# Substitutions in a minibinder against a Nitrospirales STAS domain-containing protein

The target was a STAS domain-containing protein from Nitrospirales.

Target sequence: MLVRARWENETRILLLSGRFDKSGRVPVETALAAGEGRPCNRVVMDFSRVSSMDSAGIGRLLLLYHSLRRKGVALTVINPKPSVEGLLHLASLANIIPITQEKPEVRSVA

Starting binder sequence: MTLVEQLAAKYVALQAAMDADDVPGVHEAANEMIRLAREIRRVSDPEDVRVARSLMFAAYRMLERFLARHGLDAEKEYGGQFN

Predicted structure:
């Protein structure tokens, strides 16, 4: 799994690509550590390029949520594909972590 | 450490035992998770109970796959102890 990260004000935005499984821990932690030292009140994980997720990935997401909550940092998941969104609801993560579908800014494409 | 933090640590231990193919370690971590989840349900606020429930669900799915690879049935080994 690959993670690209950027800042929007005090929001750390992570764009995830690939399979969200046990291998996702290090790329996510690395991306968050790279933003350390700057004020952060929210992490947004963009799942639009996440191809699949399994139970190890679900657990890792819950551990991240708990860690961020203890630091007063909100966590939001955006744009999961239908299969991944279904799994997040089945695991009841939607009751804990906000999951939304947000359309990317429409580019003027000629 | 809060009870949810202890449960999270045992979830990580469960995952590590599975990665090491350590069947006794998997059972040990699973049993610790069951004990901690019970305690959380008795004494913790509703948000922590919801976090614990979701973590137990995720753990059970991993456990099902792991035990099946070892010729074991998670329902027979643990029943509804992860719900």
């Amino acid at each position: 799994m690959l993670v690209r990260a950027r800042w929007e004000n005090e929001t750390r935005i992570l764009l995830l690509s690939g399979r969200f499984d046990k291998s996702g821990r290090v790329p996510v932690e690395t991306a968050l550590a790279a933003g350390e030292g700057r004020p952060c009140n929210r992490v947004v994980m963009d799942f639009s390029r996440v191809s699949s997720m399994d139970s190890a990935g679900i657990g890792r997401l819950l551990l991240l949520y708990h860690s961020l909550r203890r630091k007063g940092v909100a966590l939001t998941v955006i744009n999961p594909k239908p299969s991944v969104e279904g799994l997040l609801h089945l695991a009841s993560l939607a009751n804990i972590i906000p999951i939304t579908q947000e359309k990317p800014e429409v580019r003027s494409v000629a | 450490m809060t009870l949810v933090e202890q449960l999270a640590a045992k979830y990580v231990a469960l995952q590590a035992a599975m990665d090491a193919d350590d069947v006794p370690g998997v059972h040990e971590a699973a049993n610790e998770m069951i004990r901690l989840a019970r305690e959380i349900r008795r004494v913790s606020d509703p948000e922590d109970v919801r976090v614990a429930r979701s973590l137990m669900f995720a753990a059970y799915r991993m456990l099902e796959r792991f035990l099946a690879r070892h010729g074991l049935d998670a329902e027979k080994e643990y029943g509804g102890q992860f719900n």

All structures and binding effects were predicted computationally rather than measured.

## The contacts at target S55 and H66

The first design carried M62Q, replacing a methionine on binder helix 3 that lay against target S55 and A56. The substitution was a predicted loss for binding. The variant could not be placed reliably on the target, so its contacts offered no explanation.

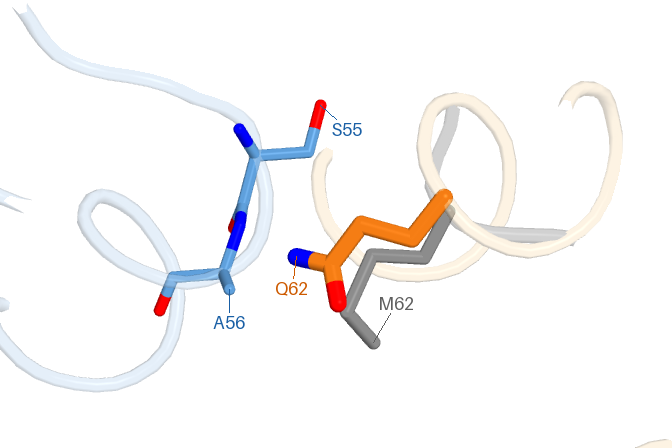
M62Q laid onto the earlier pose beside target S55 and A56, with the old side chain gray, the new one orange and target residues blue. Each close-up shows one of several predicted models, with close polar atoms joined by dashes; the text follows the consensus of the predictions, so the two can differ.

R61V altered the neighboring binder arginine, which only grazed target S55. With valine in place, predicted binding fell. No dependable pose emerged, but a β-branched side chain may have suited the helix less well than arginine.

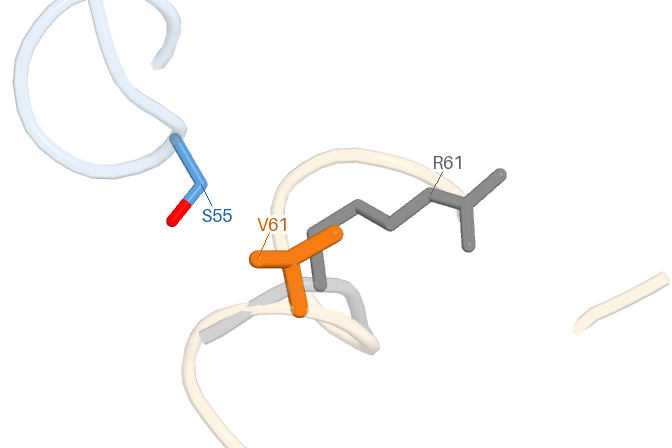
R61V beside target S55.

On binder helix 1, V4T replaced a valine resting on target H66. The substitution was about neutral for predicted affinity. Threonine kept that contact, probably because its shape closely resembles valine's, and the starting sequence remained the working design.

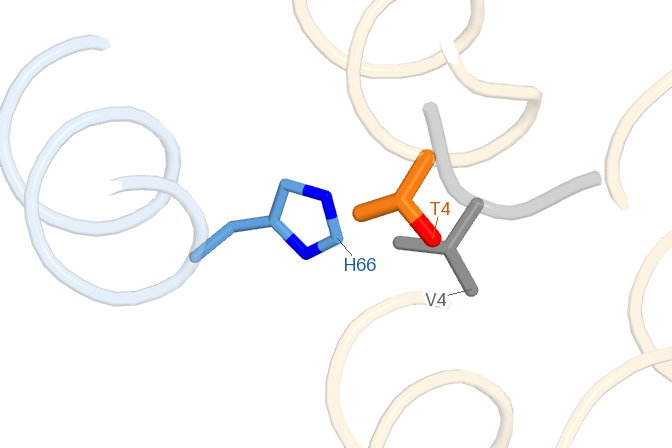
V4T beside target H66.

A58T enlarged an alanine on binder helix 3 that brushed target S55, I58 and G59. The change made little difference to modelled binding and was not kept. Threonine sat more fully against S55 and I58, although the cost of sheltering its hydroxyl may have offset the added packing.

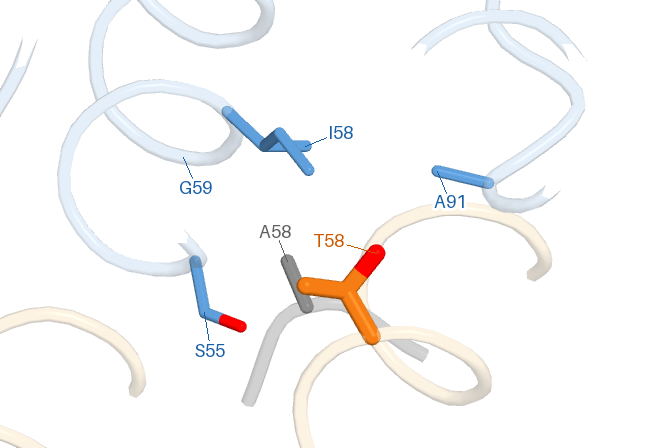
A58T among target S55, I58, G59 and A91.

## The surfaces around target A91 and H66

S54Y replaced a serine on binder helix 3 that touched target L62 and hydrogen-bonded to the backbone of target A91. The variant's predicted grip was looser than before. Its placement was uncertain, but a bulky ring would be unlikely to reproduce serine's short reach to the backbone.

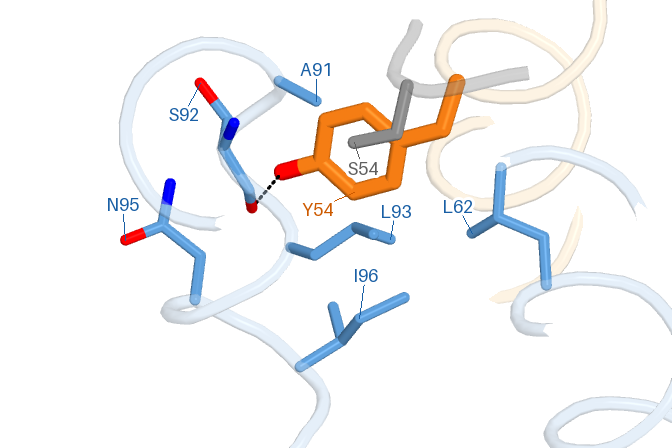
S54Y with target L62, A91 and nearby residues.

V4N put an amide in place of the binder valine that met target H66. Owing to this substitution, the modelled complex weakened. No clear binding mode was found; asparagine is more polar than valine and lacks the β-branched shape that threonine had preserved, either of which could have mattered.

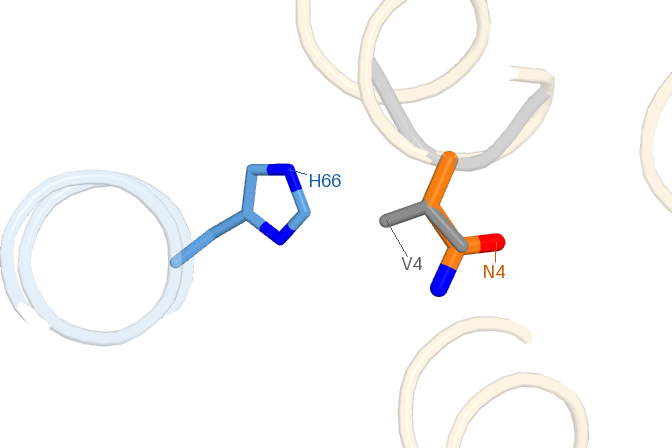
V4N laid onto the earlier pose beside target H66.

V4H exchanged the same valine, still against target H66, for an imidazole side chain. This was a loss for computed binding. The pose was again unresolved, and the larger, polar ring may have fitted poorly where a compact side chain had served.

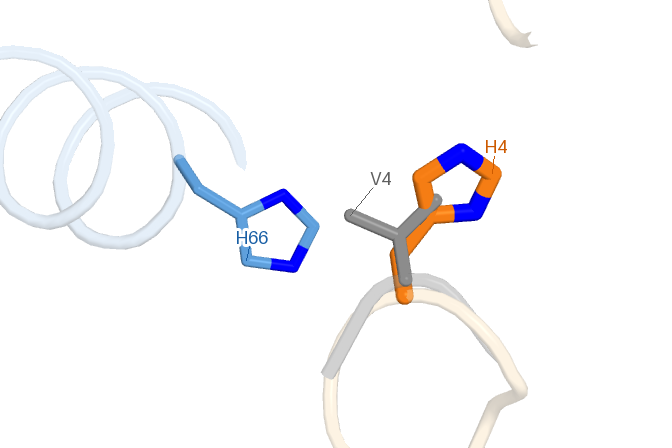
V4H laid onto the earlier pose beside target H66.

F57W enlarged the aromatic residue on binder helix 3 that covered target L90 and A91. With tryptophan in place, predicted binding rose, and the variant became the working design. The indole met the same two residues, suggesting that its broader face covered this nonpolar patch more effectively.

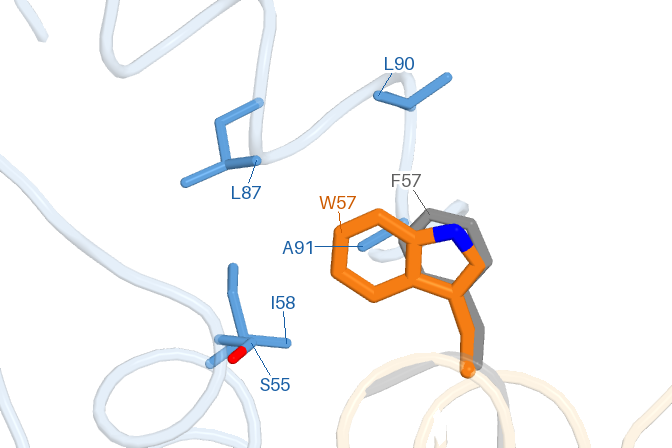
F57W with target L87, L90, A91 and nearby residues.

## Binder positions 62, 54 and 4

M62E placed a negative charge where the binder methionine contacted target S55 and A56. The substitution enhanced predicted affinity and was carried forward alongside F57W. Glutamate had the same two partners and formed no new hydrogen bond or salt bridge to the target, so the contacts did not account for the gain.

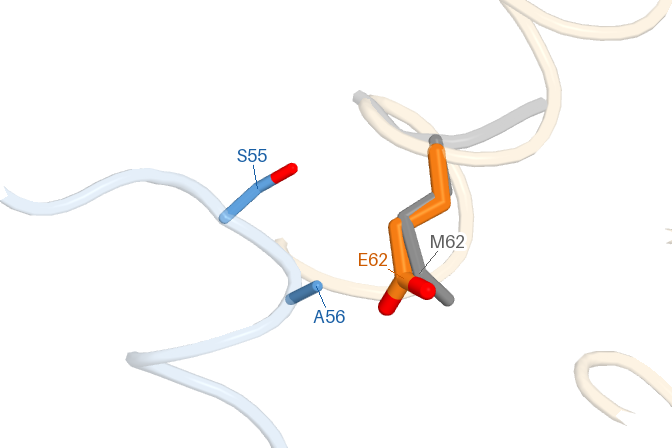
M62E beside target S55 and A56.

S54Q lengthened the binder side chain that lay against target L62 and bonded to the A91 backbone. The change hurt predicted binding severely. No trustworthy pose was obtained. Glutamine, like tyrosine, can form hydrogen bonds, so the two results suggested that serine's small size and geometry mattered more than polarity alone.

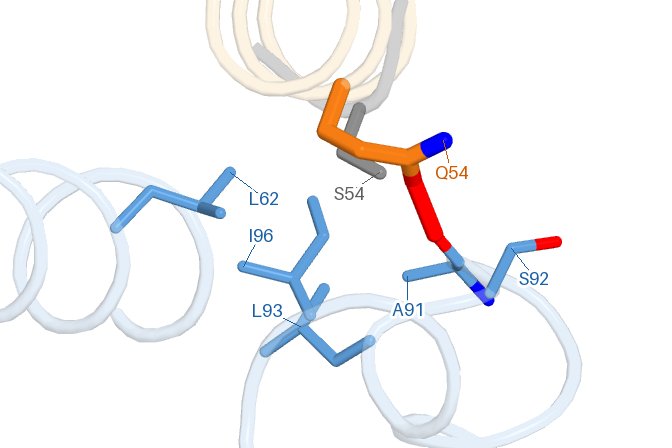
S54Q with target L62, A91 and nearby residues.

V4N was next applied to the working design carrying F57W/M62E, in which binder V4 still leaned on target H66. The variant's computed grip was far looser than before. It lacked a well-defined position on the target, consistent with asparagine being a poor match for valine in both backgrounds.

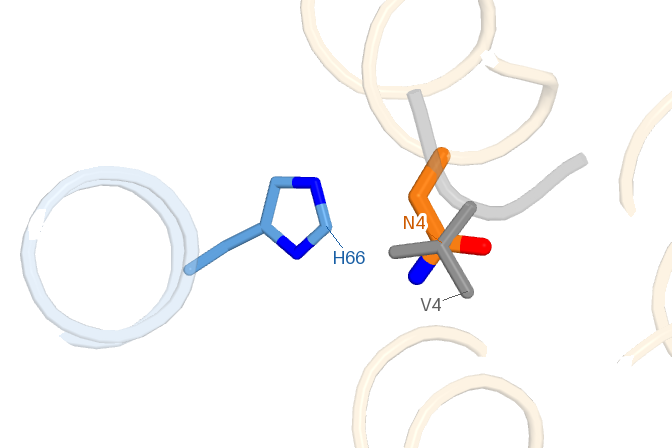
V4N next to target H66.

## The target helix from L62 to H66

V51Y introduced a large aromatic side chain on binder helix 3, where valine touched target Y65 and I96. Owing to this substitution, the predicted complex strengthened greatly, and the variant became the working design.

The tyrosine lay against target L62, Y65 and H66 and hydrogen-bonded to the L62 backbone. Elsewhere, binder V12 gained contact with target L63, while binder V4, R50 and L55 lost their packing against target H66, I96 and L63, respectively. A ring spread across the helix surface and anchored by a hydrogen bond plausibly outweighed these losses.

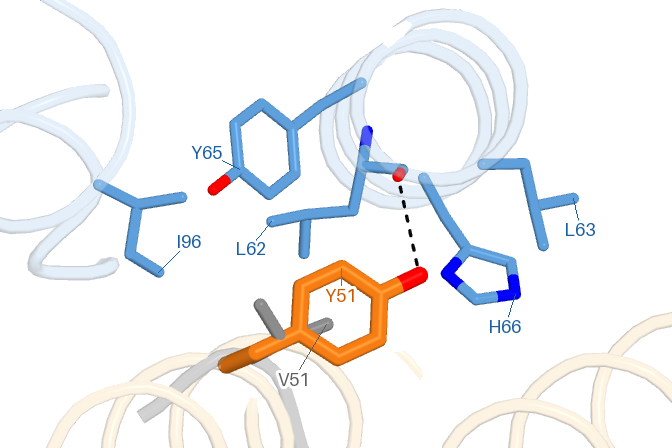
V51Y among target L62, L63, Y65, H66 and I96.

V4L/Y51S changed both binder V4, by then only skimming target H66, and the tyrosine that engaged target L62, Y65 and H66. The pair was a large loss for predicted binding. No reliable arrangement of the complex was found. Removal of the ring was a likely cause, but its effect could not be separated from that of the leucine.

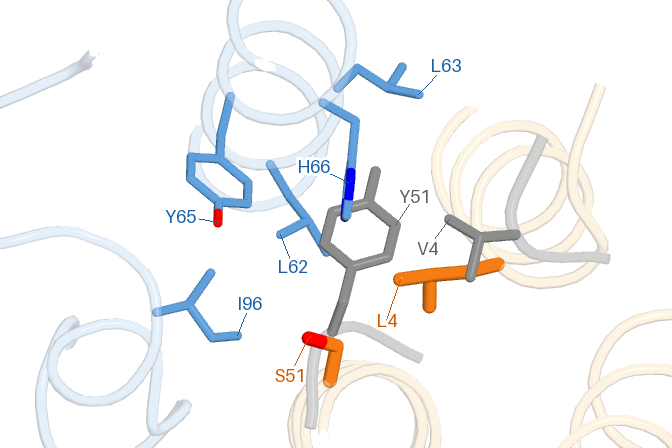
V4L/Y51S with target L62, L63, Y65, H66 and I96.

## The region around target S55, R60 and K22

E62Q removed the charge from the binder glutamate adjoining target S55 and A56. With glutamine in place, predicted binding stayed about level, and glutamate was retained. Glutamine kept both contacts and added a hydrogen bond to the S55 backbone, while binder E5 lost contact with target R70 and binder Q15 lost its hydrogen bond to target R60. These shifts may have cancelled out. Glutamine had fared worse than methionine in the starting sequence, so its effect appeared to depend on the rest of the binder.

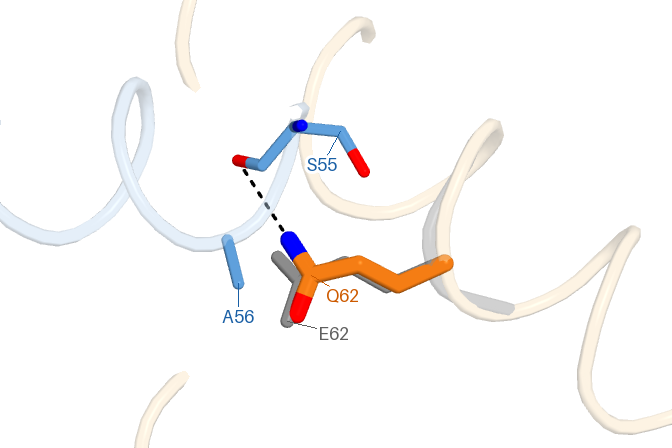
E62Q beside target S55 and A56.

A8I/Q15E altered two sites on binder helix 1: an alanine in marginal contact with target L63 and H66, and a glutamine hydrogen-bonded to target R60. Together the substitutions enhanced predicted affinity, and both entered the working design. Isoleucine settled against L63 and H66, while glutamate formed a salt bridge with R60 and touched target K22. Binder E5 and V12 lost their packing against target R70 and L63, respectively. Fuller nonpolar packing and charge complementarity could each have contributed, but neither substitution was tested alone.

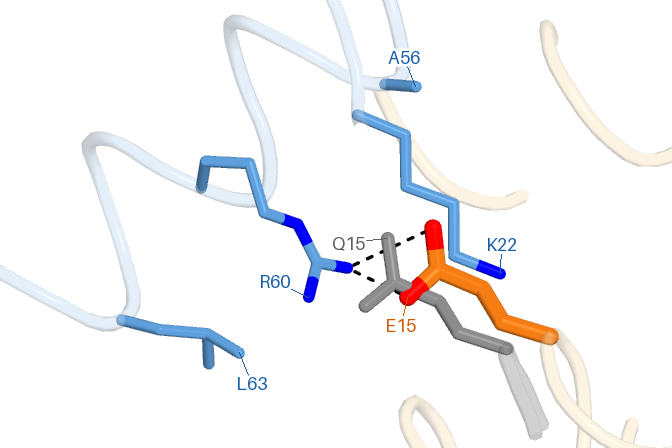
Q15E among target K22, A56, R60 and L63.

E15Q/S54D neutralized the binder glutamate that met target K22 and R60, and put a charge in place of the serine at target L62 and A91. The combined change hurt predicted binding badly. The binder adopted a different pose, with Q15 against target I58 and D54 only just reaching target I96. Aspartate normally cannot donate a hydrogen bond to a backbone carbonyl and is costly to bury, but loss of the salt bridge may also have contributed.

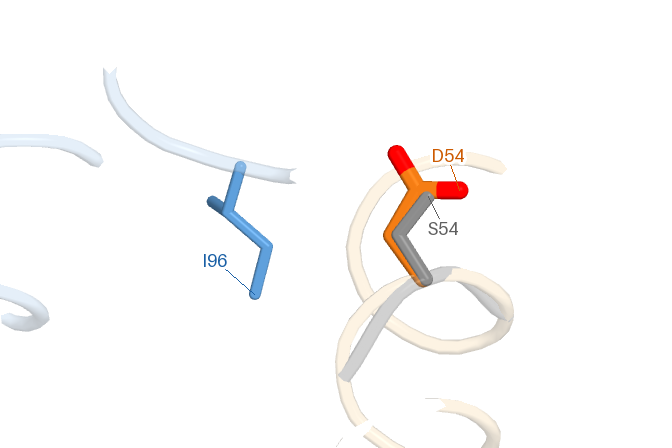
S54D near target I96, with the old binder laid onto the new pose.

E62M restored methionine where the binder glutamate rested on target S55 and A56. The variant's predicted grip was not appreciably tighter or looser, and the working design was unchanged. Methionine kept both contacts, binder W57 gained one with target I58, and binder D48 lost its salt bridge with target R69. Glutamate's earlier advantage therefore seemed specific to the background in which it arose.

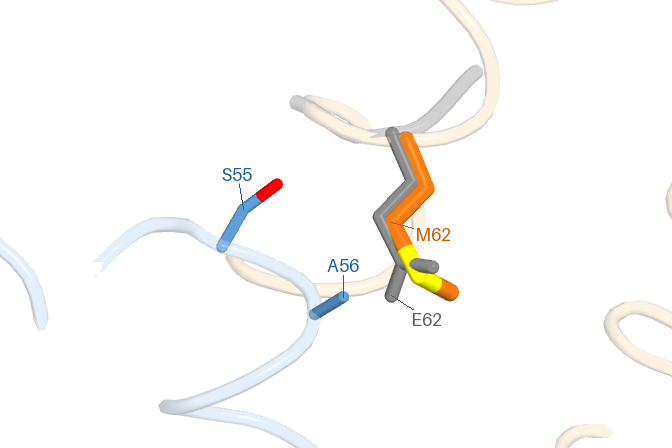
E62M beside target S55 and A56.

## The interface as a whole

The best design carried A8I/Q15E/V51Y/F57W/M62E. Its predicted binding was far better than that of the starting sequence, and its interface was modelled with confidence.

Final binder sequence: MTLVEQLIAKYVALEAAMDADDVPGVHEAANEMIRLAREIRRVSDPEDVRYARSLMWAAYRELERFLARHGLDAEKEYGGQFN

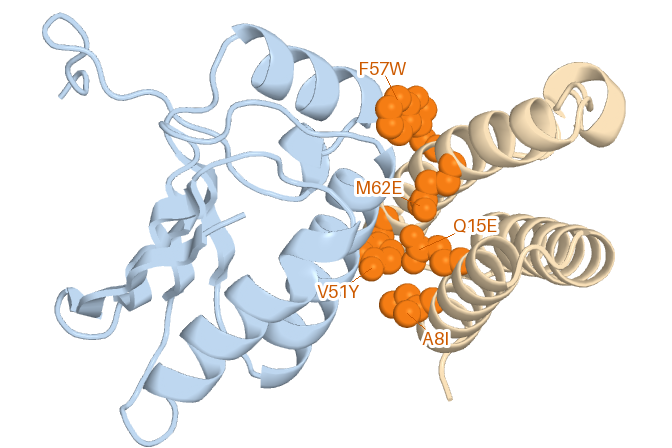
The final complex, with the target pale blue, the binder pale orange and side chains that differ from the start as orange spheres.

On binder helix 3, the predictions favored two large aromatic residues flanking a small hydrogen-bonding one. Tyrosine at position 51 gave the largest gain and lay along target L62, Y65 and H66. Tryptophan at 57 covered target L87, L90 and A91, and serine at 54 reached the A91 backbone between them.

On binder helix 1, they favored the combination of a larger nonpolar residue at position 8, facing target L63 and H66, and an acidic one at 15, facing target R60. Other acidic binder residues complemented the target's positive charges in the final model, although they were not varied: E5 paired with R70, D19 with K22, and E47 and D48 with R69. Binder position 62 accepted glutamate, glutamine or methionine in the later designs.

The predictions disfavored larger side chains at binder position 54, asparagine or histidine at 4, and valine at 61. Aspartate at 54 and serine at 51 also appeared best avoided, although each was examined only alongside a second substitution.